Tuning a minibinder against a YbjN domain protein

The target, a YbjN domain-containing protein from Alphaproteobacteria: MSFIIAEAEDVVANPLDLVEQIVIANEWPFDRQTEDEMAVEITGKFCDFRLWFAWRPETAALHLSCALDMKVPAGRRANIYPLLAQLNERLWLGHFDLWTEESVPLFRHTLLVRGGPLTPEHVEEVVDIAVSECERAYPAFQFVIWGGKTADEAITAAMFETVGEA

The starting design, a minibinder of 67 residues: RRKRTKRELFAEFRRLREEAGNVDPESFRRHAVAAAPDADPDEMDFFMFQYKFIRHQRRALGDDDNQ

Backbone model:
């Protein structure tokens, strides 16, 4: 048995050049911090989302992190962990976690791009999914942090489809 | 009183970051206060968030030395 292995070359185009083109086209404020790192701000329905993209050429991996504009009070932190688990159970892409030092919820996702070139559509879709999932989850975080709800209650309140009919 | 646009805030952050180098967040704050004396509290919060966020993410991805 043998594998067909494409050559592992550093000539895989840096996808941040493509991300930058998309960011410019959408007029999102950004800073290309290094060849391999970019910060972007995207205004959403509930807050300004702060994104970070990172390229790792050695693994051909493109990383995306998106921070929600909120802080979890110390007294509510323990209530967030069950929420993270239940939110993540419902995701097809990425995951939520907590930046514990600053108590900021994050959405994070990594793409492996060695299997073929990214297209503008792929980048737009990943960004749209990340922002959309953050927007869908934002009320659930609010319900736990400020509404006194459990994770189950917060998700039910944020997602009325779970109690409706097919 | 002089509000920067988000684009201007990113440009100013880049300058402050390059001047300060890789330092702890409190040292970065002291530098930013001295080097951007016209920044209002919201603008300073932007700089500190960006600095901490980048630093945290680099550590989470294994780019920084372990403590």
């Amino acid at each position: 048995m043998s594998f067909i292995i494409a050559e592992a070359e550093d000539v895989v185009a840096n996808p941040l050049d493509l991300v930058e083109q998309i960011v410019i086209a959408n007029e999102w404020p950004f800073d290309r911090q290094t060849e391999d790192e970019m910060a972007v701000e995207i205004t959403g329905k509930f807050c300004d989302f702060r994104l970070w993209f990172a390229w790792r050429p050695e693994t051909a991996a493109l990383h995306l992190s998106c921070a929600l504009d909120m802080k979890v009070p110390a007294g509510r932190r323990a209530n967030i962990y069950p929420l993270l688990a239940q939110l993540n159970e419902r995701l097809w892409l990425g995951h939520f976690d907590l930046w514990t030092e600053e108590s900021v919820p994050l959405f994070r996702h990594t793409l492996l791009v060695r299997g073929g070139p990214l297209t503008p559509e792929h980048v737009e879709e990943v960004v749209d999914i990340a922002v959309s999932e953050c927007e869908r989850a934002y009320p659930a975080f609010q319900f736990v942090i400020w509404g006194g709800k459990t994770a189950d209650e917060a998700i039910t309140a944020a997602m009325f489809e779970t109690v409706g009919e097919a | 009183r002089r509000k920067r646009t988000k684009r201007e805030l990113f440009a100013e952050f880049r300058r402050l970051r390059e001047e300060a180098g890789n330092v702890d967040p409190e040292s970065f704050r002291r530098h930013a206060v001295a080097a951007a004396p016209d920044a209002d509290p919201d603008e300073m919060d932007f700089f500190m968030f960006q600095y901490k966020f980048i630093r945290h993410q680099r550590r989470a991805l294994g780019d920084d030395d372990n403590q």

The site lies mainly on the target's β-strands. Target residues Trp52, Ala67, Trp99 and Leu106 offer nonpolar surface, while Asp31, Glu37, Glu41 and the loop residue Glu102 supply negative charge. The binder's first helix lies over target Pro29, Asp31 and Glu41, and its third helix covers the two tryptophans. All structures and outcomes here are computed rather than measured, so every statement about binding is a prediction from a modeled interface. Each step makes one substitution in the best design so far, called the current lead, and is judged against it.

Step 1 makes Ile54→Asp in the binder's third helix, where isoleucine rests against target Gln33. Predicted binding is far weaker, and the variant has no reliable placement on the target. Aspartate removes nonpolar surface and brings a negative charge near target Glu37, either of which could be responsible.

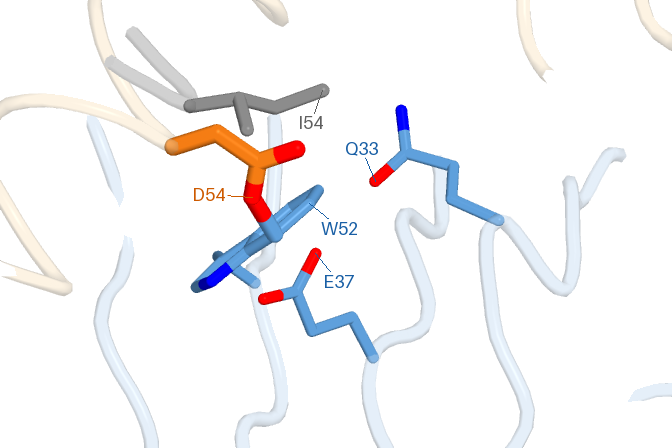
Ile54→Asp, with the old side chain in gray, the new one in orange, and target Gln33, Glu37 and Trp52 in blue. Here and below, any dashes link polar atoms that lie close in one sampled model; the text follows the consensus of the predictions, so the two can differ.

Step 2, Ile54→Ala, trims the same side chain beside target Gln33 to a methyl group. The variant ranks far lower, again without a dependable pose. Because alanine is neutral, the loss of bulk alone seems enough to do harm.

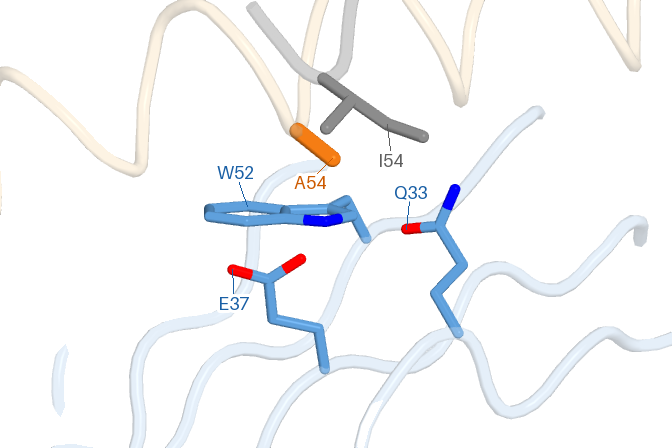
Ile54→Ala beside target Gln33, Glu37 and Trp52.

In step 3, Phe53→Ile replaces a third-helix ring that sits among target Trp52, Ser65, Ala67, Trp99 and Leu106. Predicted binding becomes much weaker, and the complex is uncertain. Isoleucine is also hydrophobic, but its shorter, branched shape probably cannot span this patch.

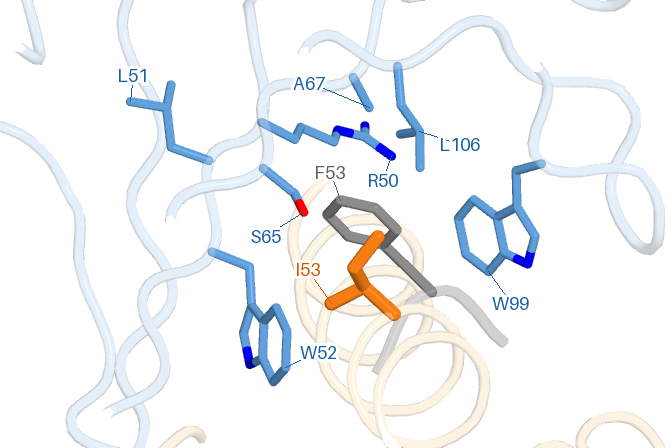
Phe53→Ile among target residues including Trp52, Ser65, Ala67, Trp99 and Leu106.

Step 4 returns to the contact with target Gln33 through Ile54→Glu. This design ranks far below the current lead and finds no convincing position. Extra length does not rescue an acid here, and all three replacements suggest a need for isoleucine's nonpolar bulk.

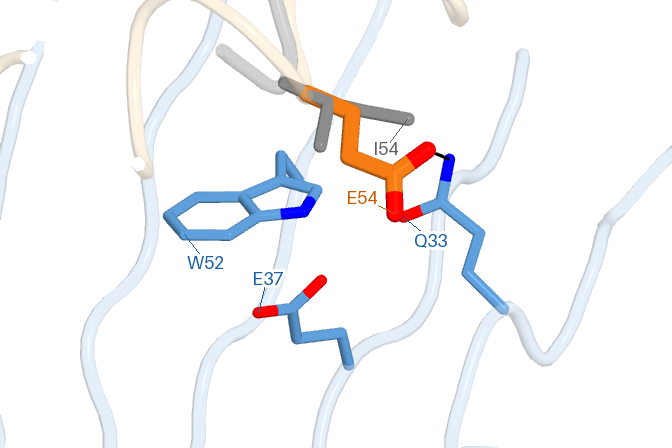
Ile54→Glu with target Gln33, Glu37 and Trp52.

Step 5, Phe49→Trp, enlarges a third-helix ring that touches target Arg50, Ala67, Trp99 and Val104. The result is much weaker predicted binding. No trustworthy pose shows why, though the indole may be too large for the space.

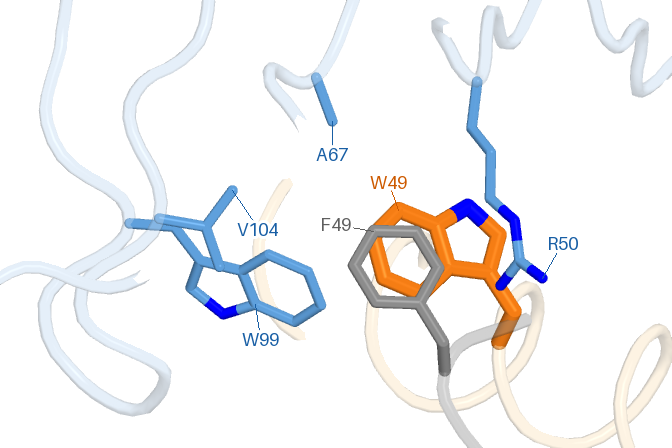
Phe49→Trp near target Arg50, Ala67, Trp99 and Val104.

Step 6 moves to the first helix with Phe10→Leu. The phenylalanine lies across target Pro29, Phe30, Asp31, Ala39 and Glu41. With leucine the design ranks far lower, and its placement is unresolved. A flat ring plausibly covers this surface better than a smaller aliphatic group.

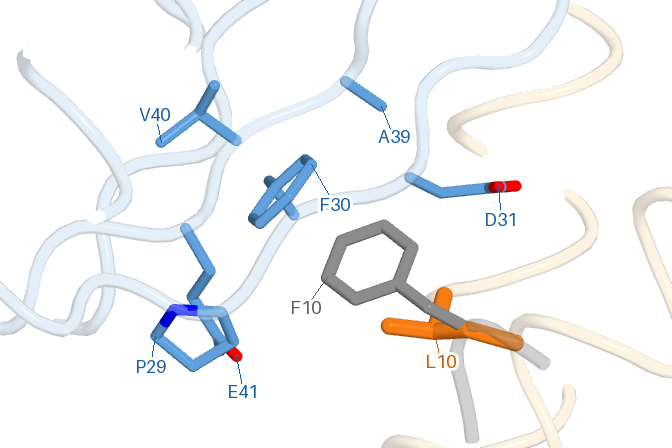
Phe10→Leu over target Pro29, Phe30, Asp31, Ala39, Val40 and Glu41.

Step 7 is Lys52→Arg in the third helix, where lysine leans on target Trp99 and forms a salt bridge with Glu102. Predicted binding is essentially unchanged, and the substitution is not kept. Arginine touches both residues without the salt bridge, while binder Phe49 loses target Ala67 and binder Phe53 loses target Ser65. Either long, positive side chain appears to serve.

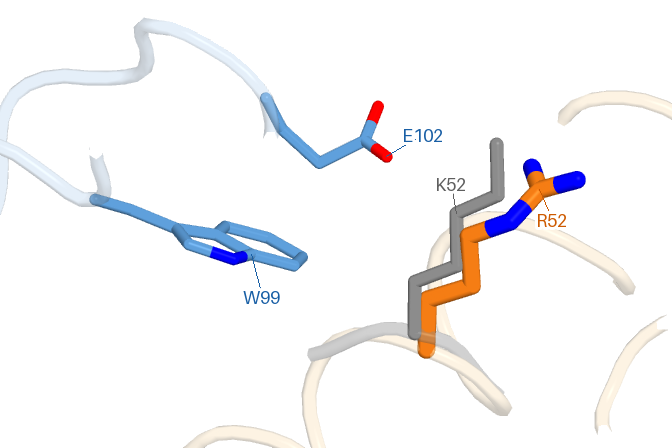
Lys52→Arg beside target Trp99 and Glu102.

Step 8 makes the reverse exchange further along the helix, Arg58→Lys. This arginine pairs with target Glu37 and lies against target Trp52. The variant ranks much lower, with no credible pose. Since the charge is preserved, arginine's reach or its flat guanidinium group probably matters.

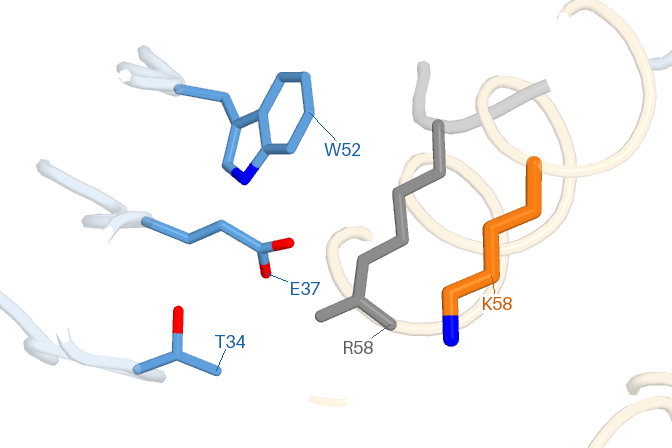
Arg58→Lys near target Thr34, Glu37 and Trp52.

In step 9, Lys6→Arg alters a first-helix residue that touches target Pro29, forms a salt bridge with Glu41 and sits near the positive target Arg50. Predicted binding is far weaker. The new contacts cannot be established, but a bulkier cation may fit poorly beside that arginine.

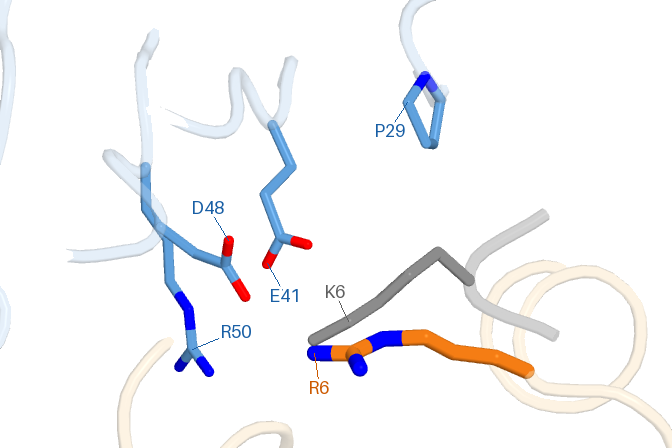
Lys6→Arg, laid onto the earlier design's pose, with target Pro29, Glu41, Asp48 and Arg50.

Step 10, Phe10→Asn, puts a small amide in place of the ring covering target Pro29, Ala39 and their neighbors. The design ranks far lower and cannot be placed with confidence. As with leucine, lost coverage is the likely cause.

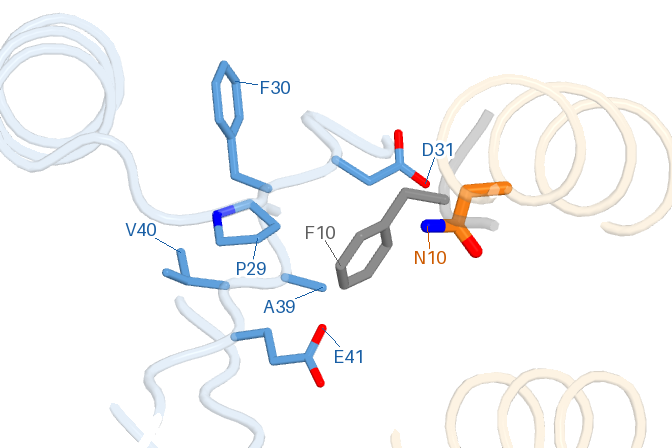
Phe10→Asn over target Pro29, Phe30, Asp31, Ala39, Val40 and Glu41.

Step 11 makes Phe49→Gln, exchanging the ring between target Arg50 and Trp99 for a flexible polar chain. Much weaker predicted binding follows, and the pose is uncertain. Glutamine presumably cannot reproduce the ring's nonpolar packing.

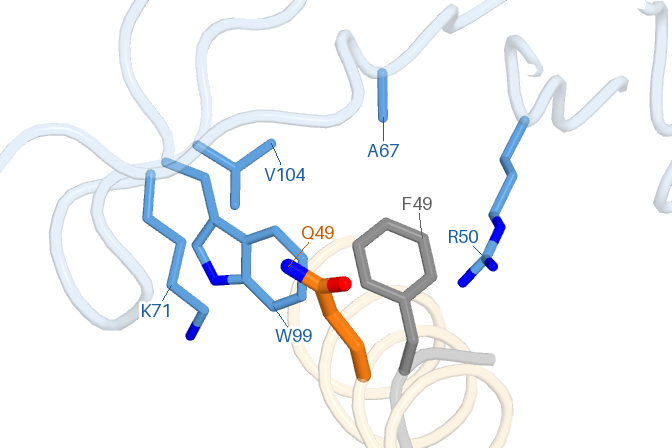
Phe49→Gln, laid onto the earlier design's pose, with target Arg50, Ala67, Lys71, Trp99 and Val104.

Step 12, Phe49→Asp, replaces that same ring next to target Arg50 with an acid. It ranks far lower, and no reliable complex emerges. Any attraction to the arginine seems not to repay the lost packing. Taken together, the variants at this position suggest that both size and nonpolar character count.

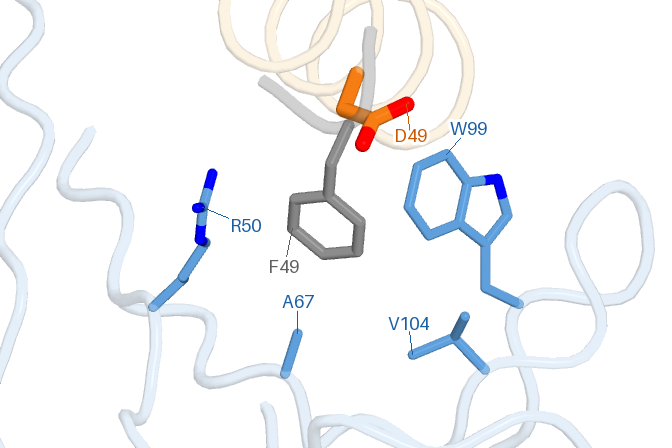
Phe49→Asp near target Arg50, Ala67, Trp99 and Val104.

Step 13 is His56→Tyr in the third helix, where histidine touches target Trp99 and forms a hydrogen bond with it. Predicted binding is stronger, and this variant becomes the current lead. Tyrosine gives up that hydrogen bond but stays against Trp99 and reaches target Leu106. The larger ring probably covers more nonpolar surface, enough to outweigh binder Phe49 parting from target Ala67 and binder Phe53 from target Ser65.

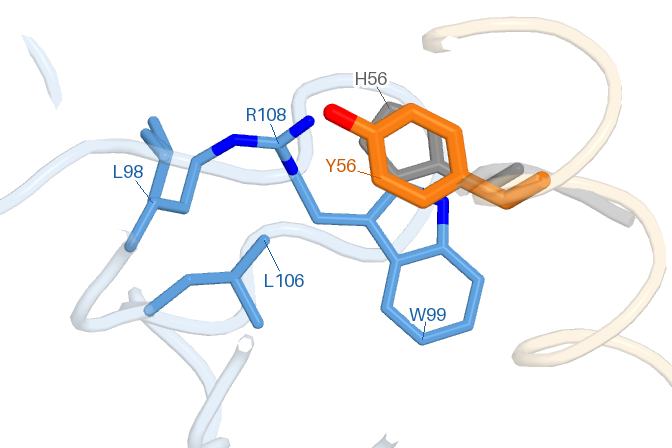
His56→Tyr beside target Leu98, Trp99, Leu106 and Arg108.

Step 14 adds Lys52→Val to the design carrying Tyr56, replacing the lysine that meets target Trp99 and Glu102. The variant ranks much lower, lacks a dependable pose and is dropped. Valine has neither the length nor the charge that lysine and arginine share, and it suits helices less well; any of these could contribute.

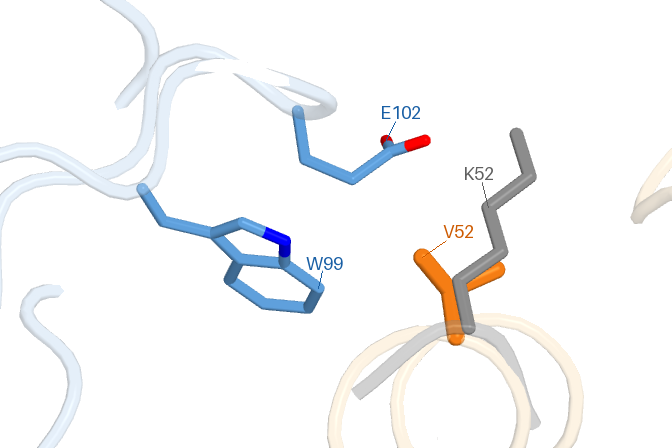
Lys52→Val beside target Trp99 and Glu102.

In step 15, Gln50→Trp changes a third-helix residue that only grazes target Ala39 and Arg50. The design ranks higher and becomes the current lead, now carrying Trp50 and Tyr56. The indole lies against target Ala39, Val40, Glu41, Arg50 and Leu51 and forms a hydrogen bond with Glu41. Elsewhere, binder Phe46 gains contact with target Glu41, while binder Phe53 loses target Trp52 and binder Tyr56 loses target Leu106. Filling an underused space likely explains the gain.

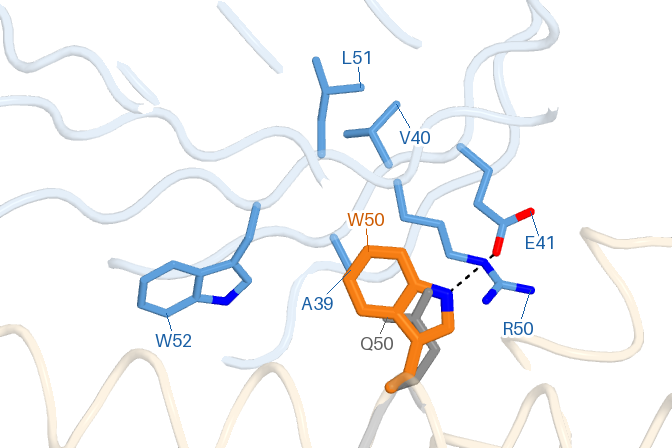
Gln50→Trp among target Ala39, Val40, Glu41, Arg50, Leu51 and Trp52.

Step 16, Phe10→Trp, enlarges the first-helix ring that spans target Pro29, Phe30, Asp31, Ala39 and Glu41. Predicted binding is weaker, so phenylalanine stays. Tryptophan retains Phe30, Asp31 and Ala39 but leaves Pro29 and Glu41. Salt bridges from binder Lys6 to target Asp48 and from binder Arg17 to target Asp31 disappear, as does binder Phe46's contact with target Glu41. In exchange, Arg17 forms a hydrogen bond with target Gln33, and binder Phe53 regains target Trp52. The larger ring seems to shift the interface, although it costs less than leucine or asparagine did in the starting design.

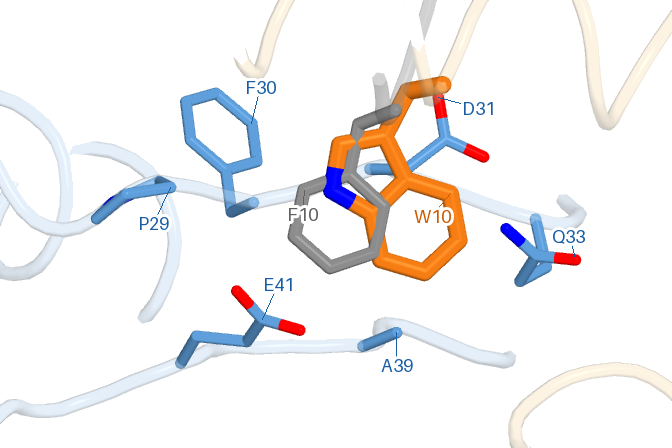
Phe10→Trp over target Pro29, Phe30, Asp31, Gln33, Ala39 and Glu41.

Step 17 makes Asp65→Tyr in the binder's C-terminal loop, where aspartate has no consistent contact with the target. The ranking hardly moves, and the current lead stands. Tyrosine forms a hydrogen bond with target Glu58, but a bond from a presumably mobile tail may add little.

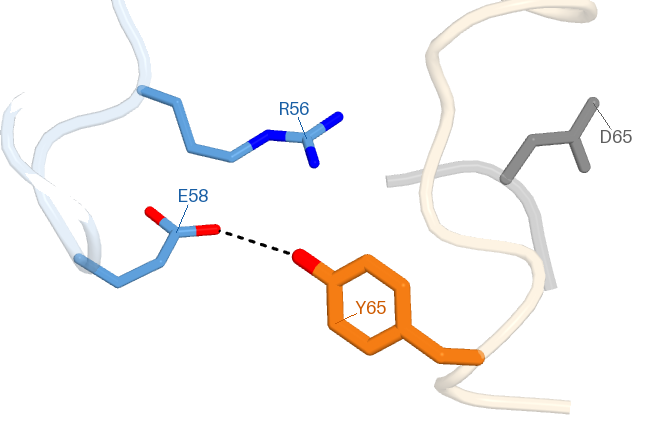
Asp65→Tyr, with the old binder laid onto the new pose, near target Arg56 and Glu58.

Step 18 is Tyr56→Trp. In the current lead, this tyrosine rests on target Trp99 and forms a hydrogen bond with target Arg108. Predicted binding stays about level, so tyrosine is retained. Tryptophan touches target Trp99, Leu106 and Arg108 without that hydrogen bond, which suggests a roughly even trade of polar contact for packing.

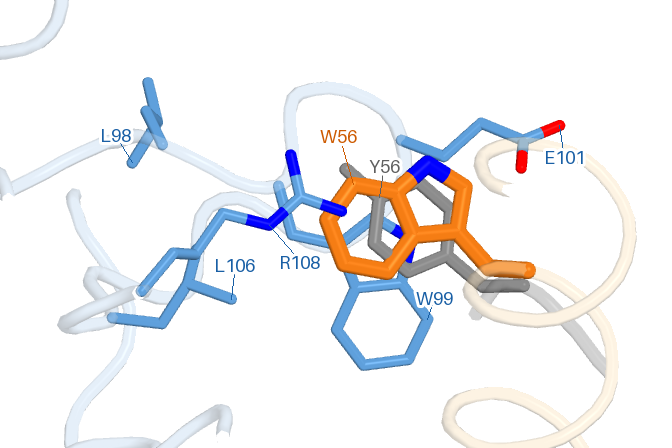
Tyr56→Trp beside target Leu98, Trp99, Glu101, Leu106 and Arg108.

The best design overall carries Gln50→Trp and His56→Tyr, and it ranks far higher than the start. Its sequence: RRKRTKRELFAEFRRLREEAGNVDPESFRRHAVAAAPDADPDEMDFFMFWYKFIRYQRRALGDDDNQ

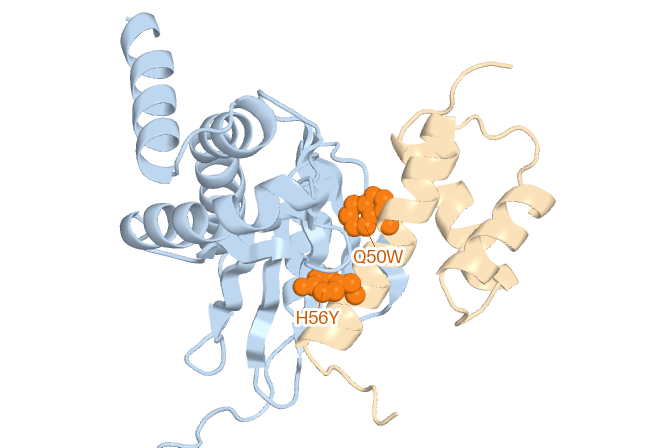
The whole final complex, with the target in pale blue, the binder in pale orange, and the substituted side chains Trp50 and Tyr56 as orange spheres.

Against this target, the predictions favor an aromatic face on the binder's third helix. Phe49 meets target Arg50 and Trp99, and Phe53 covers target Ala67, Trp99 and Leu106. Binder position 50 benefits from a tryptophan that reaches target Ala39 through Glu41, and position 56 from a ring larger than histidine, with tyrosine and tryptophan about equal. Isoleucine is preferred at binder position 54, against target Gln33, and phenylalanine at position 10 on the first helix.

Around this core, the favored design matches the target's acids with positive side chains: binder Lys6 with Glu41 and Asp48, Arg14 and Arg17 with Asp31, Lys52 with Glu102, and Arg58 with Glu37. Binder Gln57 forms hydrogen bonds with target Ser65 and Arg108, and binder Leu61 rests on target Trp52 and His63, although these two, like Arg14 and Arg17, are untested by substitution.

The predictions argue against smaller or polar replacements at binder positions 10, 49, 53 and 54, against tryptophan at 10 or 49, and against valine at 52. They also discourage treating lysine and arginine as equivalents, since the exchange is tolerated at 52 but very costly at 6 and 58. Added bulk is favored where nearby target surface remains uncovered, and disfavored where a ring already fits closely.